# Fitting a helical minibinder to a DUF6221 protein

A protein face that mixes nonpolar and charged side chains sets a binder two tasks. It must cover the nonpolar surface closely enough to exclude water, and it must give nearby charges either a partner or continued access to solvent. The DUF6221 family protein from Nocardia otitidiscaviarum presents such a face, with methionines and alanines lying among arginines and aspartates.

The target sequence, which may be one domain of the protein: MTDDIVRFIRDRVAEDEQLAGDTTPGPWDVYDRGHLVRIVGGELGAHVAEWDQSQLPDSLRFLSDAPDVQHILANDPDAVMRRCAMIRAMMRHAEAARVVDDLADYDRGTTAYDGQKIDDVMYRDIAAYWSTHPDYREEWKP

The starting 64-residue minibinder: MRRGRVRWANATPEEMAAADAEFEEVLRRLRERLRRSGFDLSDEAWERFKEGAMKDYREVLRAL

Folding the sequences together gives this model.
């Protein structure tokens, strides 16, 4: 179990990092000009997305503050890379937490089979982010 | 002209502080979940875990 779930997480992180690294760099910014809403990124302001709403009635138009637009900005490549970095940091220290937990068990006279280990809780929480992925296993549910 | 690695290497102090705060909140929630699962780490053990995780997070960000 532990080896499979850790591999799953590492693969998902690497895939997200690869895509974010190949995407127009963040931070992404947005502006609007009348009926035009545009997302740009990188130092050169490369166009990421654009909505030209000139042919829509006013009731169907939106501006740069629309929730859909703001959600896209909140999940730009920089946000993805930060999330991946957080996961990597937590994964690296899950093993250290397991060592601390094993030492506490030793002091109390318990054994690793007495229950769920700290790193297992952390792995299940992290893997659940990808709970809809085809390779996700239901046995990993927190 | 597409990669953000130079950007993170040159992140402003304000940007780094915001990234730190974001991860600190993630770690706070992790501690609560561990406590609910029966793992109530001492404040000392938790601070060692948090310090290590924050240091590695910053190192990864700076390398991007």
């Amino acid at each position: 179990m532990t080896d499979d779930i850790v591999r799953f997480i590492r693969d998902r992180v690497a895939e997200d990092e690869q895509l974010a690294g190949d995407t127009t760099p963040g931070p992404w910014d947005v502006y609007d000009r009348g009926h035009l809403v545009r997302i740009v990124g990188g130092e050169l302001g490369a166009h990421v997305a654009e909505w030209d709403q000139s042919q829509l009635p006013d009731s169907l138009r939106f501006l740069s503050d629309a929730p859909d637009v703001q959600h896209i900005l909140a999940n730009d490549p920089d946000a993805v890379m930060r999330r991946c970095a957080m996961i990597r940091a937590m994964m690296r220290h899950a093993e250290a937490a397991r060592v601390v937990d094993d030492l506490a068990d030793y002091d109390r006279g318990t054994t690793a089979y007495d229950g769920q280990k700290i790193d297992d809780v952390m792995y299940r929480d992290i893997a659940a982010y990808w709970s809809t992925h085809p390779d996700y296993r239901e046995e990993w549910k927190p | 002209m597409r990669r953000g690695r130079v950007r993170w290497a040159n992140a402003t102090p304000e940007e780094m502080a915001a990234a730190d705060a974001e991860f600190e909140e993630v770690l706070r929630r992790l501690r609560e979940r561990l406590r609910r699962s029966g793992f109530d780490l001492s404040d000392e053990a938790w601070e060692r875990f948090k310090e290590g995780a924050m240091k590695d997070y910053r190192e990864v960000l700076r390398a991007l």

The binder lays two helices and their connecting loop against a mostly helical site. Each design below adds one mutation to the baseline, the best design up to that point. All structures and outcomes here are a model's predictions, not laboratory measurements.

## D56Y

With D56Y, the binder is much less likely to bind, by the model. In the baseline, D56 on binder helix 2 touches target A89, forms a salt bridge with R92 and hydrogen-bonds to H93. With tyrosine, no reliable pose emerges. The mutation removes a charge and adds a bulky ring, which may be too large for this spot.

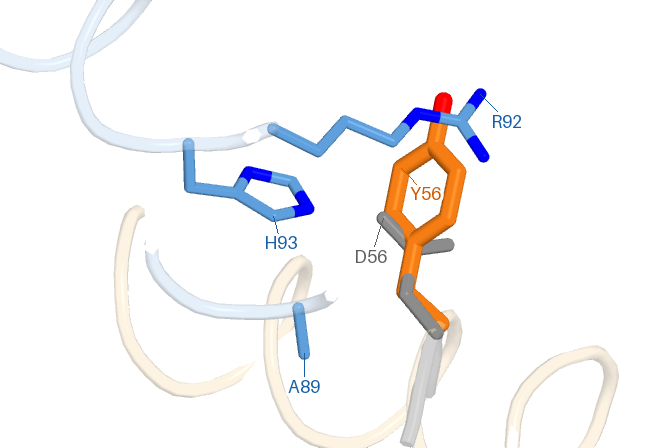
D56Y laid onto the baseline pose, with the old side chain in gray, the new one in orange and target A89, R92 and H93 in blue. Only one of the repeated predictions is pictured each time, with dashes for its possible hydrogen bonds; some don't hold up in repeat predictions, and the text doesn't count them.

## A45I

The model rates A45I less likely to bind. A45, on binder helix 2, has no consistent contact with the target, while isoleucine reaches target V100. The added nonpolar contact does not explain the decline. One possibility is that a side chain branched next to the backbone suits this helix less well than alanine.

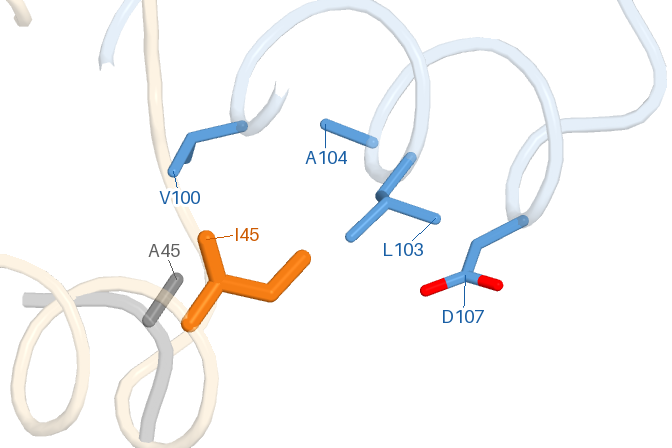
A45I beside target V100, L103, A104 and D107.

## Y57M

Y57M makes binding far less likely in the model. Y57 extends from binder helix 2 to rest against target A85 and M86, and the methionine design has no dependable placement. Methionine is hydrophobic but narrow and flexible, so it may be a poor substitute for a broad, rigid ring.

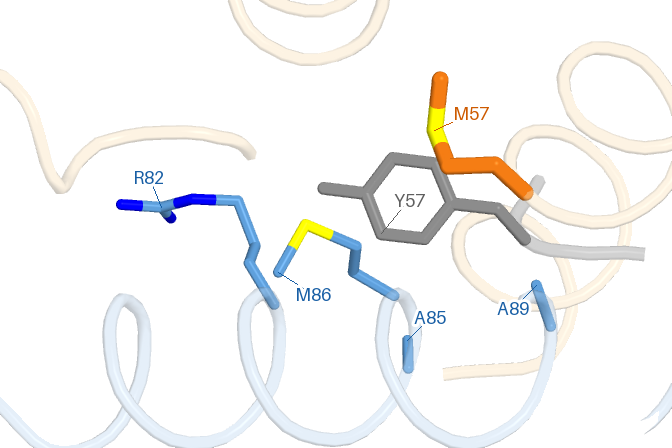
Y57M with target R82, A85, M86 and A89.

## F39N

Predicted binding is about as likely with F39N as without it. From the binder's connecting loop, F39 touches target Q116, K117, I118 and V121. The smaller, polar asparagine keeps only I118. Evidently a residue can touch a lot of surface without being essential, perhaps because a loop can adjust around it. The baseline keeps F39.

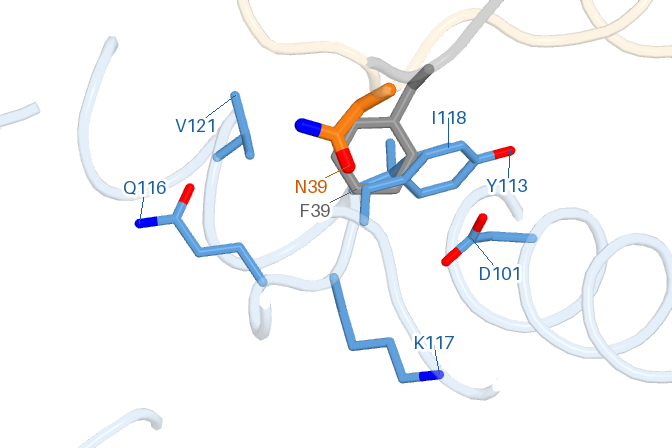
F39N with target D101, Y113, Q116, K117, I118 and V121.

## Y57D

Y57D is far less likely to bind, by the model. The contacts from binder helix 2 to target A85 and M86 give way to an uncertain pose. Aspartate is short and charged, a poor match for nonpolar neighbors. Since the hydrophobic methionine also fares badly, the ring's size and shape probably matter.

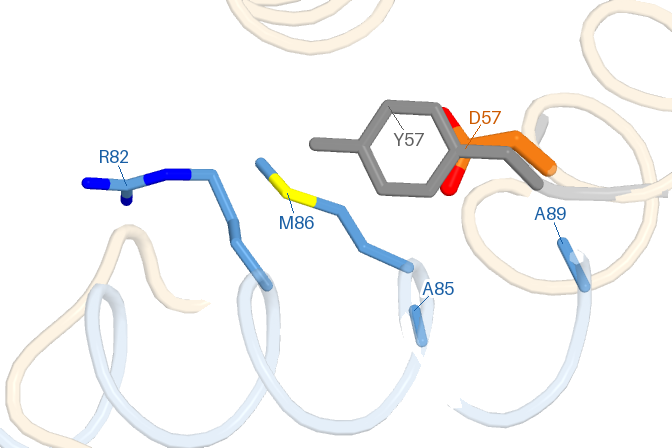
Y57D overlaid on the baseline pose, near target R82, A85, M86 and A89.

## F49L

The predicted chance of binding drops sharply with F49L. On binder helix 2, F49 lies against both H93 and M122, linking separate stretches of the target. Leucine loses M122 and only grazes H93. It preserves the nonpolar character but seems to lack the reach and flat face of phenylalanine.

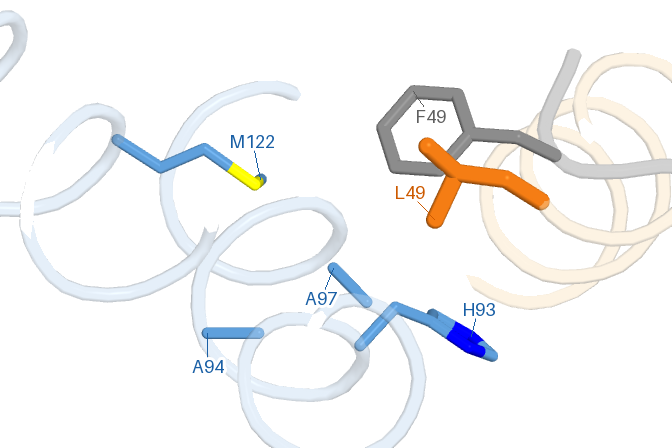
F49L among target H93, A94, A97 and M122.

## L27S

By the model, L27S leaves the binder much less likely to bind. L27 on binder helix 1 meets target M90, and with serine the model cannot settle on a pose. A small hydroxyl-bearing side chain would plausibly leave a gap beside the methionine and weaken the helix's nonpolar face.

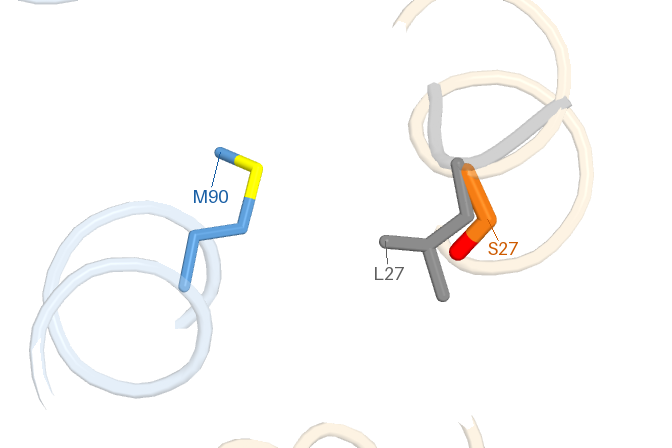
L27S placed on the baseline pose, next to target M90.

## L30M

L30M is more likely to bind, by the model. L30 on binder helix 1 touches target M122, and methionine keeps that contact while extending to D125. Its longer, unbranched chain may follow the target's surface more closely than leucine can. L30M is carried forward into the baseline.

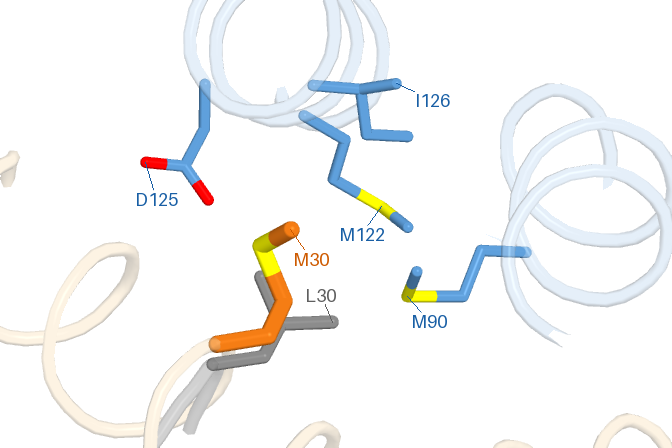
L30M with target M90, M122, D125 and I126.

## D56S

D56S leaves the modelled likelihood of binding essentially unchanged. Serine on binder helix 2 keeps the aspartate's contact with target A89 and its hydrogen bond to H93, but gives up the salt bridge to R92. Binder E59 now pairs with that arginine, V60 gains target R88, and F39 loses target D101.

The charge at position 56 therefore looks replaceable, possibly because E59 compensates. That also points toward bulk as the trouble with tyrosine. D56 stays in the baseline.

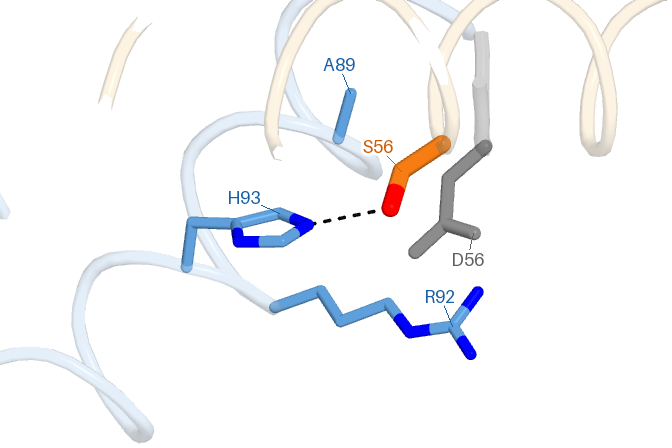
D56S beside target A89, R92 and H93.

## R33Y

The model finds R33Y far less likely to bind. R33 on binder helix 1 lies along target D125 and forms a salt bridge with it. The tyrosine design yields no trustworthy arrangement. A neutral ring cannot supply that charge pairing, although the change in shape could also contribute.

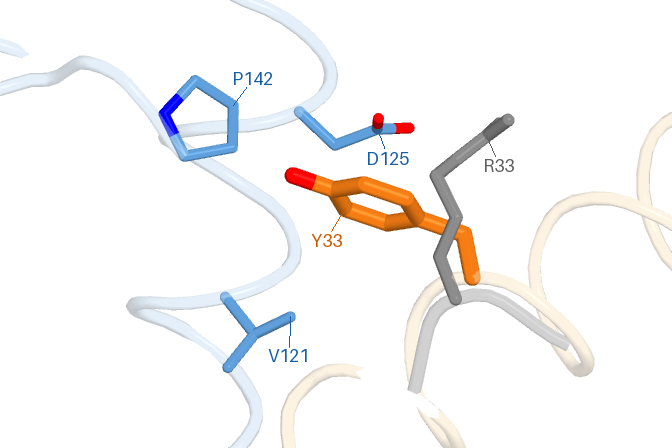
R33Y superimposed on the baseline pose, with target V121, D125 and P142.

## F23L

With F23L, predicted binding becomes much less likely. F23 on binder helix 1 spans target M86, A89 and M90, while leucine leaves the binder's position unresolved. Methionines often sit well against aromatic faces, and a smaller aliphatic group probably covers this patch less completely.

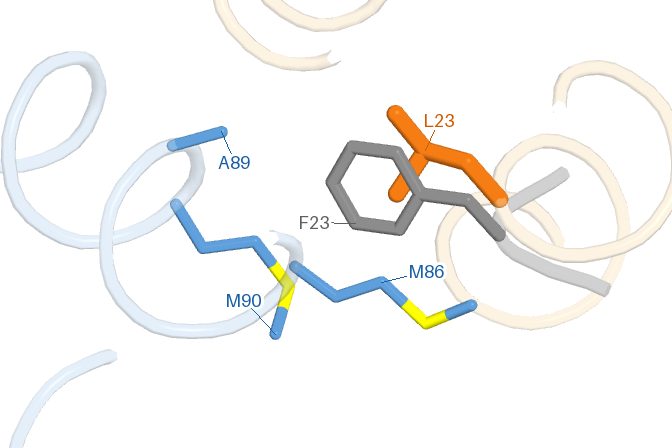
F23L facing target M86, A89 and M90.

## L27F

L27F is much less likely to bind, according to the model. Where leucine on binder helix 1 meets target M90, phenylalanine produces no convincing complex. With both the smaller serine and the larger ring disfavored, this position appears to need a nonpolar group of about leucine's size.

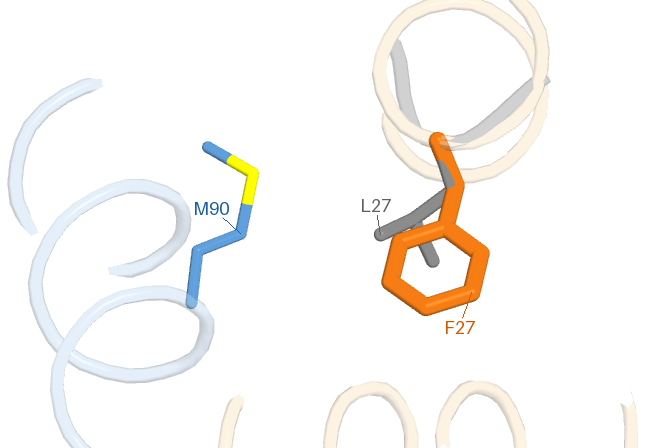
L27F laid onto the baseline pose, beside target M90.

## F49N

F49N lowers the predicted likelihood of binding. In the current baseline, F49 on binder helix 2 touches target H93, A97 and M122, and asparagine retains only H93. Binder R7 gains a salt bridge to target D78, and binder A53 meets H93. Meanwhile, binder L27 loses M90, F39 loses D101, and G52 loses its backbone hydrogen bond to H93.

Both replacements for F49 give up M122, suggesting that the ring's span matters. The contacts do not clearly explain why asparagine costs less than leucine, which was tried on an earlier baseline.

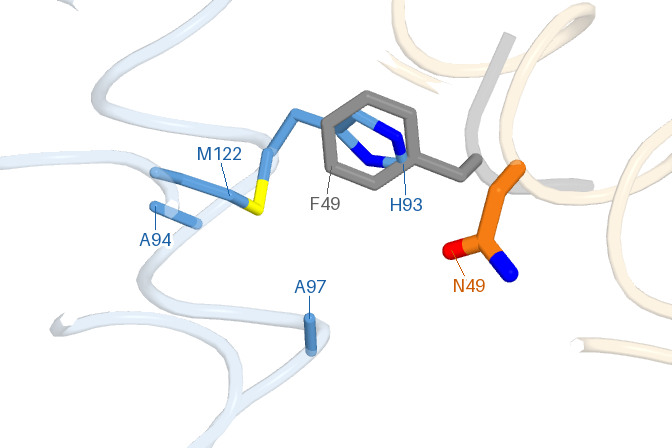
F49N among target H93, A94, A97 and M122.

## F23I

Binding is far less likely with F23I, by the model. The ring on binder helix 1 that covers target M86, A89 and M90 becomes a compact, branched group, and no firm pose results. Isoleucine and leucine are both strongly hydrophobic, so hydrophobicity alone seems insufficient here.

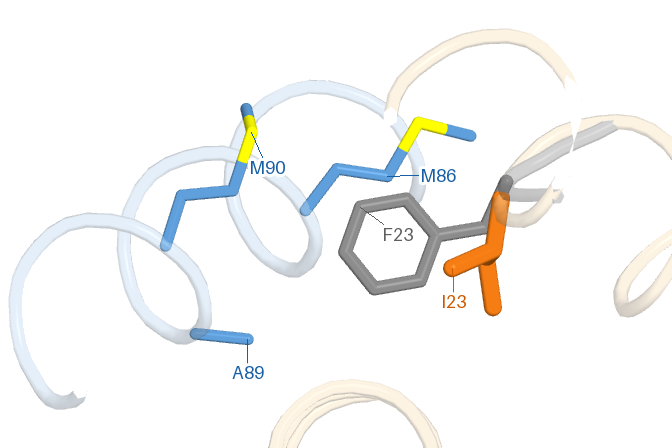
F23I overlaid on the baseline pose, with target M86, A89 and M90.

## G52T

G52T sharply reduces the modelled chance of binding. G52 on binder helix 2 hydrogen-bonds to target H93 through its backbone. Threonine meets H93 without that bond, the binder shifts, and F39 loses target D101. Glycine probably allows a close approach that a branched side chain obstructs.

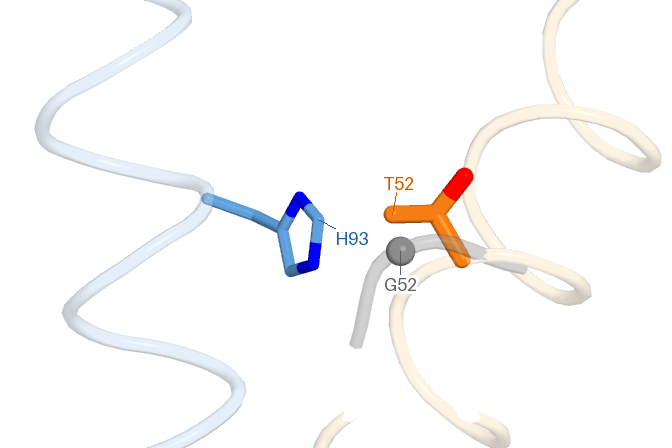
G52T next to target H93.

## V60E

V60E makes the binder more likely to bind in the model. V60, toward the end of binder helix 2, touches target A85. Glutamate keeps that contact, reaches R88 and forms a salt bridge with it, while binder F39 loses target Y113 and D56 loses A89. The new charge pair plausibly outweighs those losses, and glutamate also generally suits helices better than valine. V60E joins L30M in the baseline.

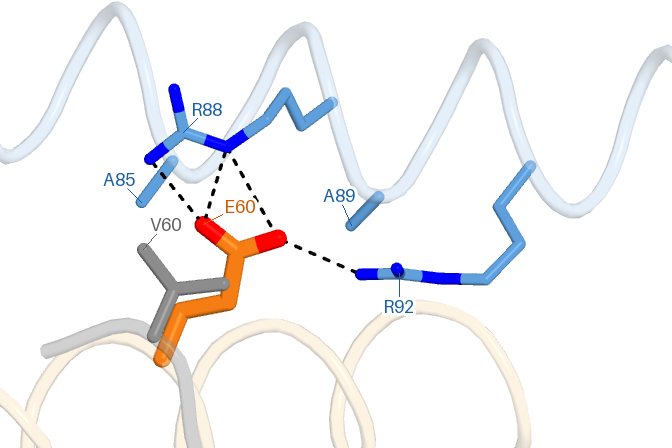
V60E with target A85, R88, A89 and R92.

## F23L on the L30M+V60E baseline

In this setting, F23L is again much less likely to bind, by the model. This time there is a pose to inspect: leucine on binder helix 1 keeps target M86 and M90 but misses A89. Binder A53 gains H93, and D56 gains contact with A89 and H93. However, binder E22 loses M86, L34 loses M122, and L41 loses I118. The ring may thus help seat the binder well beyond its own patch.

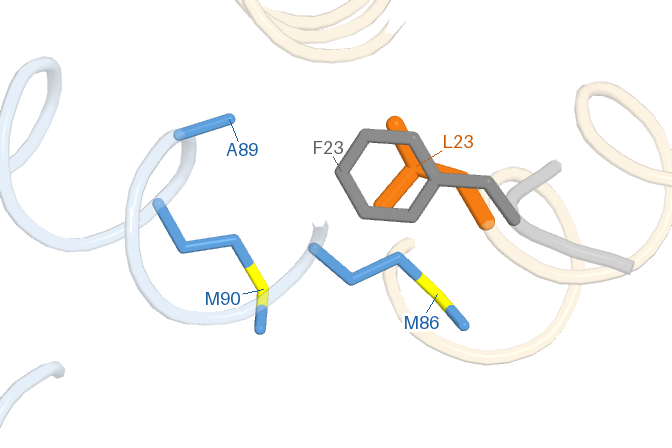
F23L beside target M86, A89 and M90.

## What this target wants

The best design overall is L30M+V60E. By the model, it is far more likely to bind than the start, and its interface is predicted with confidence.

Its sequence: MRRGRVRWANATPEEMAAADAEFEEVLRRMRERLRRSGFDLSDEAWERFKEGAMKDYREELRAL

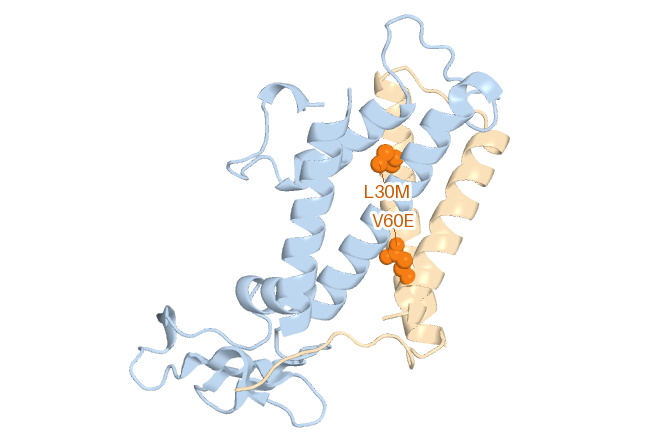
The final complex, with the target in pale blue, the binder in pale orange and the side chains changed by L30M+V60E as orange spheres.

The predictions favor an aromatic core on the binder: F23 over target M86, A89 and M90, F49 between H93 and M122, and Y57 against A85 and M86. Alongside these, they favor leucine at 27 against target M90 and methionine at 30 reaching M122, D125 and I126. Binder L34 and L41 add nonpolar cover around target I118, though neither was varied.

Around that core, the model prefers complementary charges, with binder R33 pairing with target D125 and E60 with R88. Binder E22 also pairs with target R82, but is untested. Near target H93, it favors glycine at 52 and a small hydrogen-bonding residue, aspartate or serine, at 56. Loop position 39 tolerates asparagine.

The changes to avoid, on these predictions, are replacing the core rings with smaller groups, making position 27 much smaller or larger, swapping R33 for a neutral ring, and adding bulk at 45, 52 or 56.